# An antibody Fv on the strands of NapD

The surface covered by this binder is a set of beta strands on the chaperone NapD from Halomonas. Nonpolar and aromatic side chains lie along the strands, with charged ones nearby.

Target sequence: MSDQLLHIISFIVHARPEALKQTAEWITQHSIGEVMGEDAAGKLVVVAEHTDEQQLLALMDHVREQPGVIDAAFVYHEVVDALTADEPHVQEGEQ

Starting antibody Fv: VH: QVQLQQPGAELVMPGASVKLSCKASGYTFTMDFMHWVKQRPGEGLEWIGEILPVLDKINDNQKFKGKATLTVDKSSSTAYMQLSSLTSEDSAVYYCARADFLEYGYGAMDYWGQGTSVTVSS VL: DIQMTQSPSSLSASLGGKVTITCKASQDIYDYLAWYQHKPGKGPRLLIHYASRLAPGIPSRFSGSGSGRDYSFSISNLEPVDIATYYCLQFYRGYTFGAGTKLELK

This is the structural model for those sequences.
Amino acid sequence: MSDQLLHIISFIVHARPEALKQTAEWITQHSIGEVMGEDAAGKLVVVAEHTDEQQLLALMDHVREQPGVIDAAFVYHEVVDALTADEPHVQEGEQ
Amino acid sequence: QVQLQQPGAELVMPGASVKLSCKASGYTFTMDFMHWVKQRPGEGLEWIGEILPVLDKINDNQKFKGKATLTVDKSSSTAYMQLSSLTSEDSAVYYCARADFLEYGYGAMDYWGQGTSVTVSS
Amino acid sequence: DIQMTQSPSSLSASLGGKVTITCKASQDIYDYLAWYQHKPGKGPRLLIHYASRLAPGIPSRFSGSGSGRDYSFSISNLEPVDIATYYCLQFYRGYTFGAGTKLELK
Repeated sequence: MSDQLLHIISFIVHARPEALKQTAEWITQHSIGEVMGEDAAGKLVVVAEHTDEQQLLALMDHVREQPGVIDAAFVYHEVVDALTADEPHVQEGEQ
Repeated sequence: QVQLQQPGAELVMPGASVKLSCKASGYTFTMDFMHWVKQRPGEGLEWIGEILPVLDKINDNQKFKGKATLTVDKSSSTAYMQLSSLTSEDSAVYYCARADFLEYGYGAMDYWGQGTSVTVSS
Repeated sequence: DIQMTQSPSSLSASLGGKVTITCKASQDIYDYLAWYQHKPGKGPRLLIHYASRLAPGIPSRFSGSGSGRDYSFSISNLEPVDIATYYCLQFYRGYTFGAGTKLELK
């Protein structure tokens, strides 16, 4: 049986509007992130998953370093058993 | 210009369900949280829950689990809240409100509907 | 759950005067606090976000301050249009409104 935990994060990227397209392209092409949506006012919603949480933290740091990115902030962080990761759910910690 | 349109009133029978609507315009509906807030007559505001439409992600107040169900229809930019097993305790005004993370909104609920008055009659 | 204790529950003050309302959180909320004005028949209106920042279009006679668990909201130069109920909201973990403060003018 798998003992491996899967970390799933979603975060919002706040970028200058003119940097939005290239930031979304960098995330999609050069990172483990997936852009779930964008808003012309300078907002992207990004989801990523990895068994190593440090890869997710590194993703957010790399996004913050992109030209025209003002900030990246967590919305949700979920940890699930890797065998059950196909189930469509996200829970905030109630613990 | 951000607008949230809610029906003015609903009259419903005890034990029934009602589905309240909140039609949004003037912003990218999928990219902001939609909140629902309850106010009973003579009482304060109580947070029910939020939904982020792009992810279909819901965060509920524990008090309303089993009572309120939040959904969206992205194609019509409409948020819904279904209230089930209605009792007199559910008679209240219900607001929808948008929250924006950008600098001027910082997650605060900045635009609100006018509220739907739900009356549970005997 | 984070609890918010708002004081006072009601207030009466004179035109041109100043009032102060407080909210205390059950734990640190790191300035994730907003203040709302609510008048009957309308949706609430955001006045202050991040504890001290005026929302767009809000006059500077409204102000907010505080940190940690202890937050204050003030209205100076009171006008008749300020008759309303005021609420704080914490949004650090979940969303919790204070119980509200009803403001009346003498």

Binder residues are marked HC (heavy chain) or LC (light chain), and unmarked residues belong to the target. Numbering is sequential along each chain and follows no antibody scheme. All structures here are computed, and every verdict on binding comes from a prediction about the interface, not a measurement. Each round edits the parent, meaning the best design so far.

## The CDR-H2 and CDR-H3 loops

Round 1 changes HC Ile58 to Leu, a CDR-H2 position with no lasting hold on the target. The prediction for this edit: essentially no change in binding. The leucine also stays clear of NapD, so the interface probably has little means of telling the two isomers apart. The starting design remains the parent.

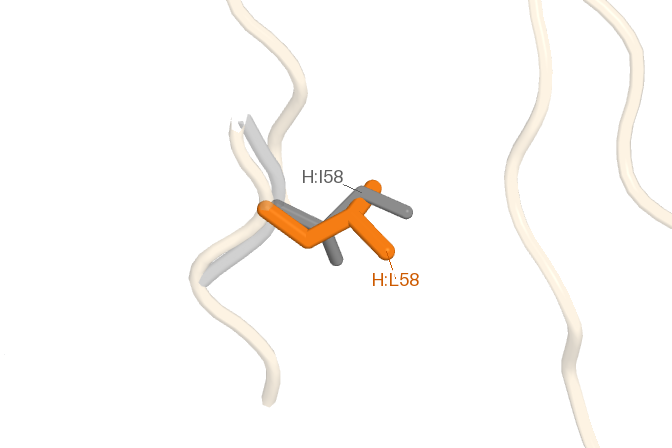
HC Ile58 to Leu, with no target residue near enough to draw; close-ups show the old side chain in gray, the new in orange and target residues in blue. Here and below, any dashes link polar atoms that lie close in one sampled model; the text follows the consensus of the predictions, so the two can differ.

Round 2 changes HC Leu102 to Gly in CDR-H3, where the leucine rests against His14, Ala41 and Lys43. This edit may render the binder less potent than the parent, the prediction suggests. The variant cannot be placed reliably on the target. Glycine removes the nonpolar side chain and frees the backbone, and either effect could loosen the loop.

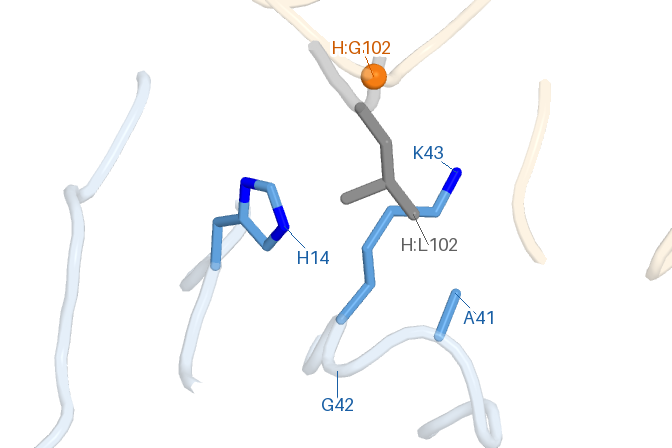
HC Leu102 to Gly, with His14, Ala41, Gly42 and Lys43.

Round 3 changes HC Leu55 to Met. The leucine sits in a hydrophobic patch formed by Met36, Val45, Val47 and Tyr76. It seems that methionine, placed in the parent, is strongly unfavorable to predicted binding. No dependable complex emerges. Both residues are nonpolar, so shape is the likely issue: a compact, branched side chain may fill this patch better than a long, flexible one.

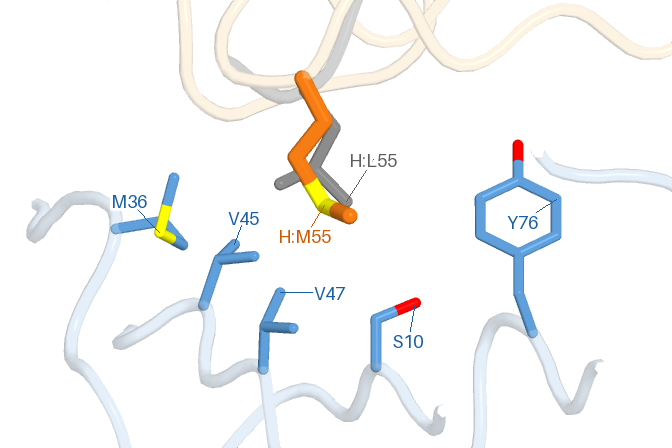
HC Leu55 to Met, laid onto the parent's pose, with Ser10, Met36, Val45, Val47 and Tyr76.

## The charge at Lys43

Round 4 changes HC Asp100 to Glu. This CDR-H3 aspartate forms a salt bridge with Lys43. Versus the parent, the variant is predicted to bind far worse. Its position on NapD becomes uncertain. The negative charge survives, which suggests that the extra methylene misplaces the carboxylate or disturbs the loop.

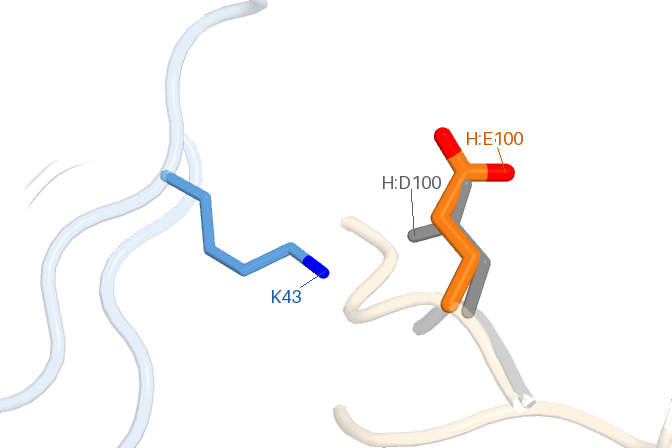
HC Asp100 to Glu, laid onto the parent's pose, with Lys43.

Round 5 changes the same partner of Lys43, HC Asp100, to Gly. The computed result: a far worse binder. Again the model settles on no clear arrangement. Glycine cannot form a salt bridge, and together with the glutamate result this implies that both charge and reach matter here.

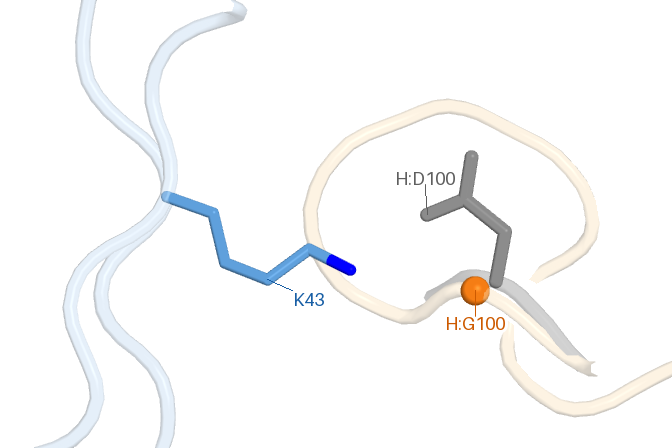
HC Asp100 to Gly, laid onto the parent's pose, with Lys43.

## CDR-H1 and the surroundings of Tyr76

Round 6 changes HC Phe33 to Leu in CDR-H1, where the ring lies against Val75 and Tyr76. By prediction, the edit may leave the binder much less potent than the parent. There is no trustworthy pose to inspect. One inference is that a shorter, branched hydrocarbon fits poorly in the space beside Tyr76.

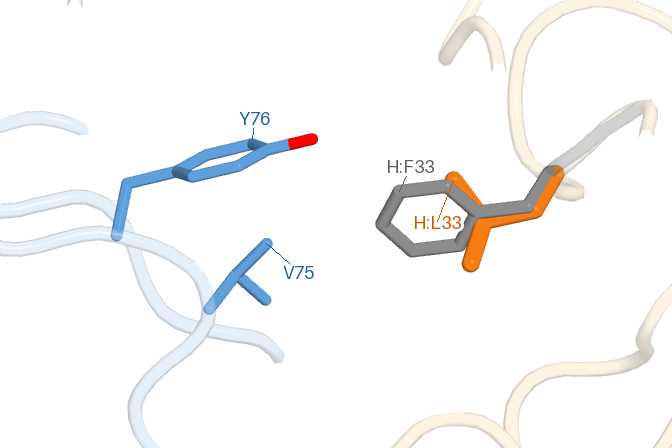
HC Phe33 to Leu, laid onto the parent's pose, with Val75 and Tyr76.

Round 7 changes HC Met31 to Ser. The methionine spreads across Gly37, Glu38, Asp39, Lys43, Leu44 and Val45, and its backbone hydrogen-bonds to Lys43. Serine in this place seems unfavorable to modelled binding. The docking becomes doubtful. Serine has the same backbone groups but cannot span the strands, so lost side-chain packing is the probable cause.

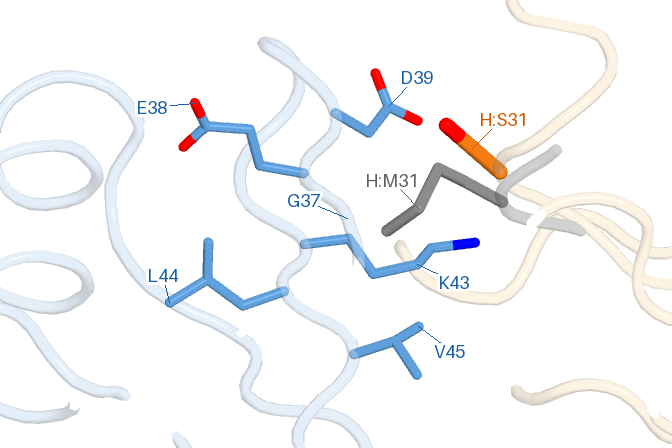
HC Met31 to Ser, laid onto the parent's pose, with Gly37, Glu38, Asp39, Lys43, Leu44 and Val45.

Round 8 changes HC Phe33, the ring beside Val75 and Tyr76, to Met. Versus the parent, this variant is expected to bind worse, though the drop is smaller than with leucine. Its placement is also unresolved. An unbranched chain may adapt more readily, yet methionine seems to offer nothing that makes up for the ring's contacts.

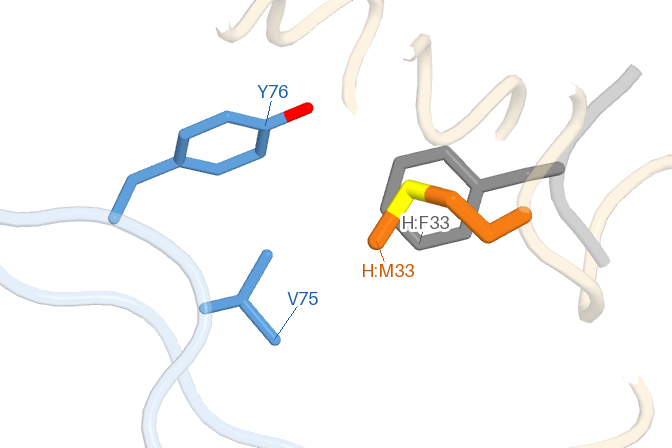
HC Phe33 to Met, with Val75 and Tyr76.

Round 9 changes HC Glu50 to Lys, at a CDR-H2 position that only grazes Tyr76. The forecast for this charge reversal: a worse binder. No reliable pose results, and so faint an original contact does not explain the loss. The starting design is still the parent.

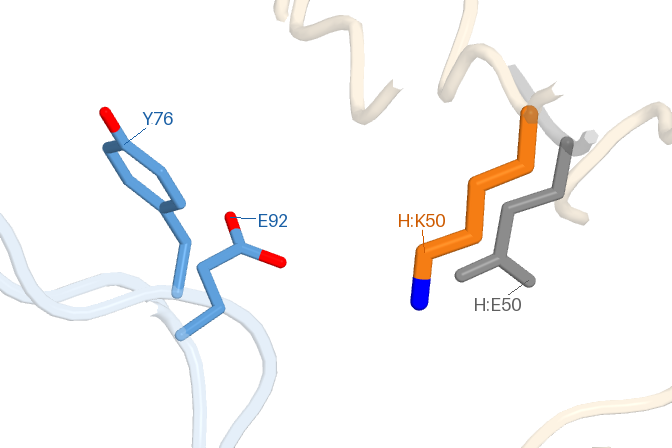
HC Glu50 to Lys, with Tyr76 and Glu92.

## The light chain and its pairing with CDR-H2

Round 10 changes LC Tyr32 to Lys in CDR-L1, where the tyrosine has no consistent contact with NapD. The edit may make the binder more potent than the parent, according to the model. The lysine brushes Gln95, the target's C-terminal residue, and HC Tyr106 now leans on that residue too. A positive charge could suit the acidic tail of NapD, although these contacts are thin evidence. This variant becomes the parent.

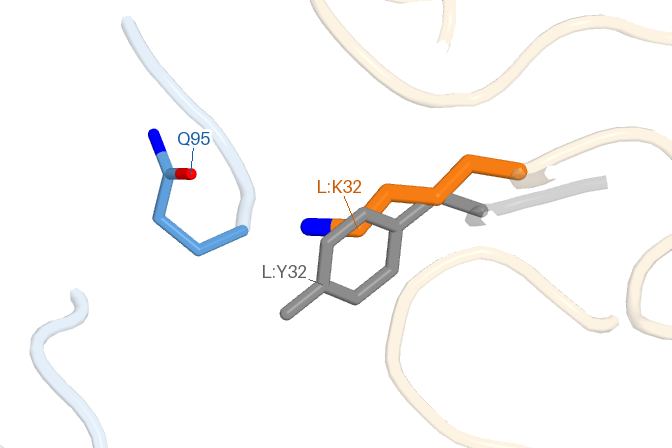
LC Tyr32 to Lys, with Gln95.

Round 11 changes LC Phe91 to Tyr, a CDR-L3 position that stands off the target. It seems that this edit is about inconsequential for predicted binding. The tyrosine does not engage NapD either, so its added hydroxyl presumably finds no partner there. The edit is not kept.

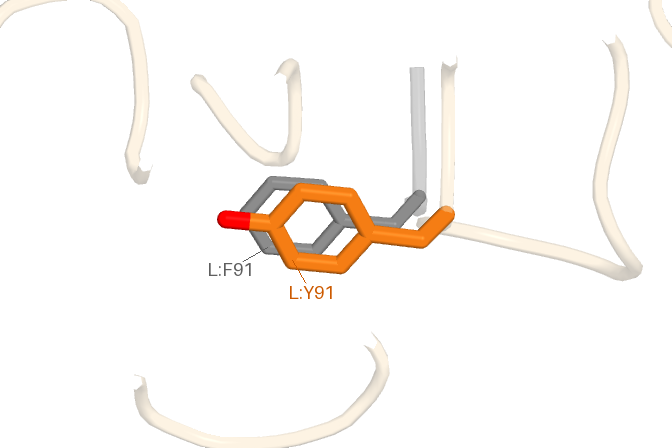
LC Phe91 to Tyr, with no target residue near enough to draw.

Round 12 combines HC Leu55 to Met, in the patch of Met36, Val45, Val47 and Tyr76, with LC Phe91 to Tyr, away from the target. Versus the parent, the pair is computed to bind far worse. The complex is left poorly defined. Since the tyrosine alone is neutral and the methionine alone is very costly in round 3, the methionine is the likely cause.

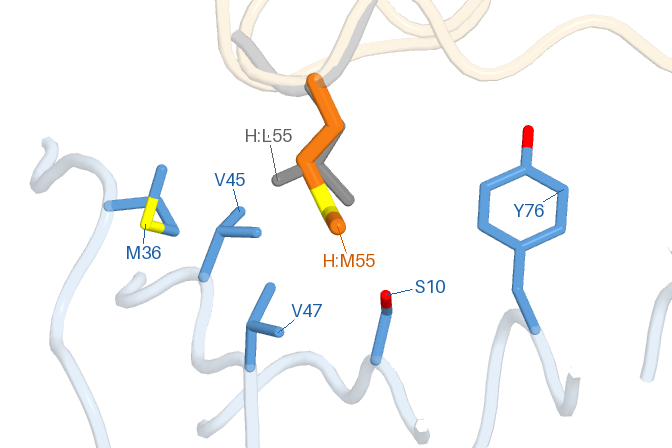
HC Leu55 to Met, laid onto the parent's pose, with Ser10, Met36, Val45, Val47 and Tyr76.

## Lys43 from the CDR-H1 side

Round 13 changes HC Asp32 to Gly. Like HC Asp100, this aspartate forms a salt bridge with Lys43. The modelled outcome: little or no change in binding.

The bridge disappears and the pose shifts. HC Glu50 gains a hydrogen bond to Tyr76, while HC Phe101 reaches Val75 and bonds to Lys43 through its backbone. Backbone bonds from HC Met31 to Lys43 and from HC Lys57 to Tyr76 are lost, as is the contact of HC Leu102 with His14. These exchanges may roughly cancel, showing that aspartates bridging the same lysine need not matter equally. The parent is unchanged.

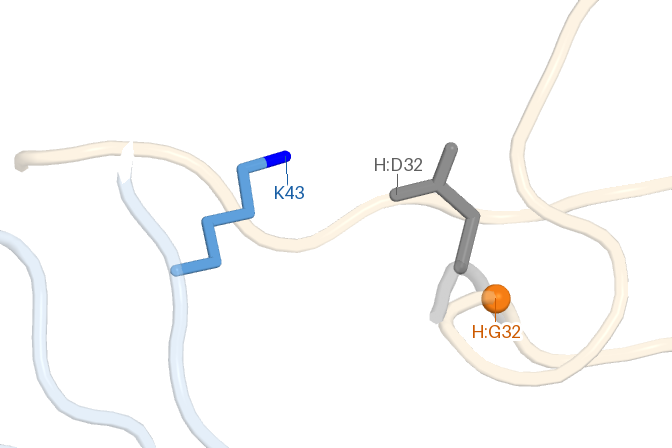
HC Asp32 to Gly, with Lys43.

## The CDR-H3 and CDR-L3 loops

Round 14 pairs HC Gly105 to Met with LC Tyr95 to Arg. Neither original residue is in regular contact with the target. Together they may render the binder more potent than the parent, as modelled.

The methionine lies across Ile12, Val13, His14, Asp71, Ala72 and Ala73, while the arginine remains off the target. HC Phe101 picks up Leu44 and Val45, and HC Tyr104 meets Ile12. HC Met31 loses its backbone bond to Lys43, and HC Tyr106 leaves Gln95. Broader nonpolar coverage of the strands is a plausible explanation, but neither edit is tested alone, so the credit belongs to the pair. Both pass into the new parent.

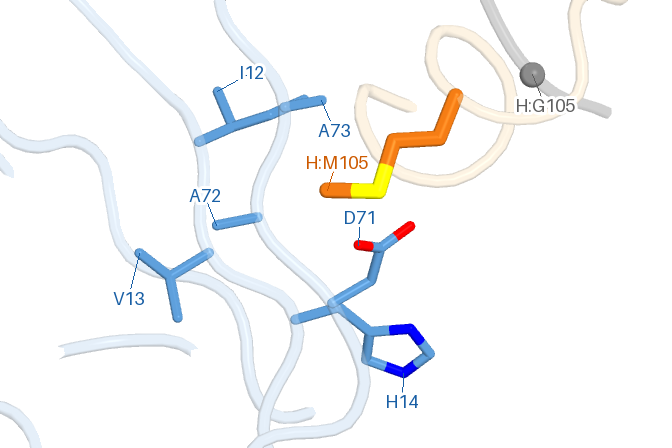
HC Gly105 to Met, with Ile12, Val13, His14, Asp71, Ala72 and Ala73.

Round 15 changes HC Tyr106, now in slight contact with His14, to Lys. This edit appears unfavorable to computed binding and is dropped. The lysine only skims Ala73, Phe74 and Gln95. HC Tyr104 and HC Met105 both lose Ile12, and HC Phe101 loses Leu44, so the ring may serve mainly to brace its neighbours in the loop.

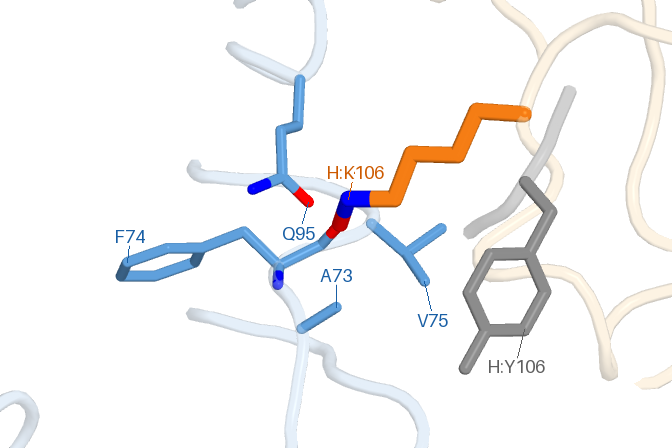
HC Tyr106 to Lys, with the parent laid onto the new pose, beside Ala73, Phe74, Val75 and Gln95.

Round 16 changes HC Asp100, still bridged to Lys43, to Ala. Versus the parent, the variant is predicted to bind far worse. It finds no convincing seat on NapD. Alanine removes the charge without adding glycine's flexibility, which strengthens the inference that the precisely placed carboxylate is what counts.

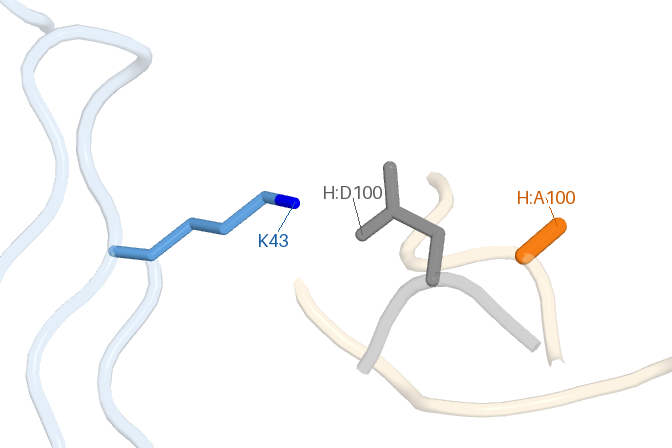
HC Asp100 to Ala, laid onto the parent's pose, with Lys43.

Round 17 pairs HC Leu102 to Tyr with LC Arg93 to Ser. The leucine sits against His14 and Lys43, and the arginine has no stable target partner. The prediction for the pair: a far worse binder.

The tyrosine keeps the leucine's partners and the serine stays off the target, but the pose moves. HC Phe101 loses Leu44 and Val45, and HC Tyr104 loses Ile12. The larger ring may displace CDR-H3, though an indirect effect of the serine cannot be excluded. Neither edit is carried forward.

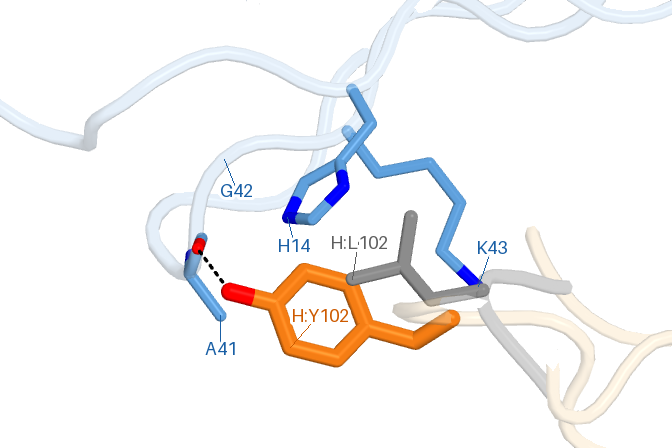
HC Leu102 to Tyr, with His14, Ala41, Gly42 and Lys43.

## The edge of Val75 and Tyr76

Round 18 changes HC Phe33 to Gln. In the current parent, the ring rests on Val75. The model indicates that this edit may make the binder more potent, and it is kept.

The glutamine hydrogen-bonds to Tyr76 and the pose shifts. HC Glu50 now both bonds to Tyr76 and presses against it, and HC Thr28 bonds to Asp39. In exchange, HC Lys57 loses its backbone bond to Tyr76, HC Asn59 leaves that ring, and HC Phe101 leaves Lys43. Glutamine resembles methionine in length but ends in an amide, so it may repay the lost ring with a polar bond that leucine and methionine cannot offer. Those edits were made in an earlier parent, however, so the comparison is imperfect.

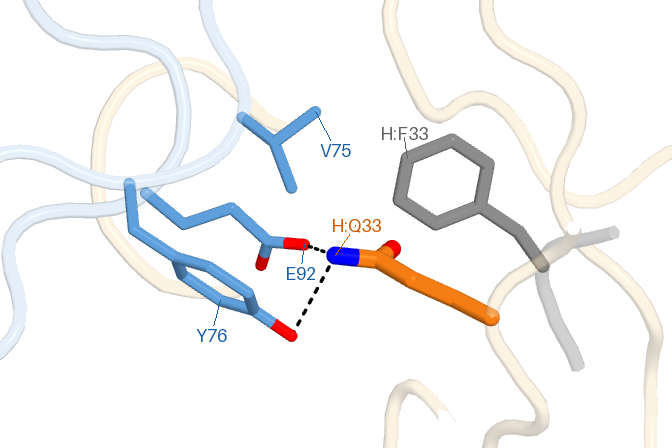
HC Phe33 to Gln, with Val75, Tyr76 and Glu92.

## The interface as a whole

The best design is that of round 18, carrying HC Phe33 to Gln, HC Gly105 to Met, LC Tyr32 to Lys and LC Tyr95 to Arg. It is predicted to bind far better than the start, with a confidently modelled interface.

Final sequence: VH: QVQLQQPGAELVMPGASVKLSCKASGYTFTMDQMHWVKQRPGEGLEWIGEILPVLDKINDNQKFKGKATLTVDKSSSTAYMQLSSLTSEDSAVYYCARADFLEYMYGAMDYWGQGTSVTVSS VL: DIQMTQSPSSLSASLGGKVTITCKASQDIYDKLAWYQHKPGKGPRLLIHYASRLAPGIPSRFSGSGSGRDYSFSISNLEPVDIATYYCLQFYRGRTFGAGTKLELK

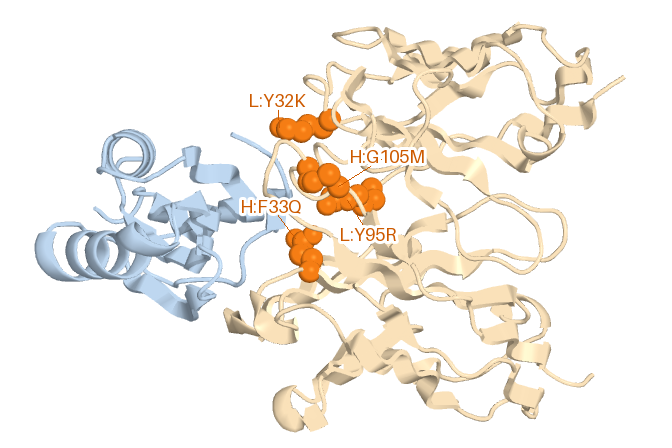
The final complex, with the target in pale blue, the binder in pale orange and side chains that differ from the start as orange spheres.

The predictions favor an interface carried by the heavy-chain loops. Lys43 calls for a short acidic side chain at HC Asp100, whereas its bridge to HC Asp32 appears dispensable. The nonpolar surface around Val45 favors branched HC Leu55 and long HC Met31. HC Leu102 suits the space by His14 and Lys43, and HC Phe101 covers Ile12 and Val75 in the final model.

Tyr76 favors hydrogen-bonding partners in HC Gln33 and HC Glu50, and an aromatic ring at HC Tyr106 seems to support CDR-H3. LC Lys32 and the pair of HC Met105 and LC Arg95 are also favored, although none is among the main contacts of the final pose.

The predictions argue against lengthening or neutralizing HC Asp100, shrinking HC Met31 or HC Leu102, and putting lysine at HC position 50 or 106. They also disfavor methionine at HC position 55, and leucine or methionine at HC position 33. At these close contacts, keeping a residue's chemical class is not enough, and its length and shape appear to matter as well.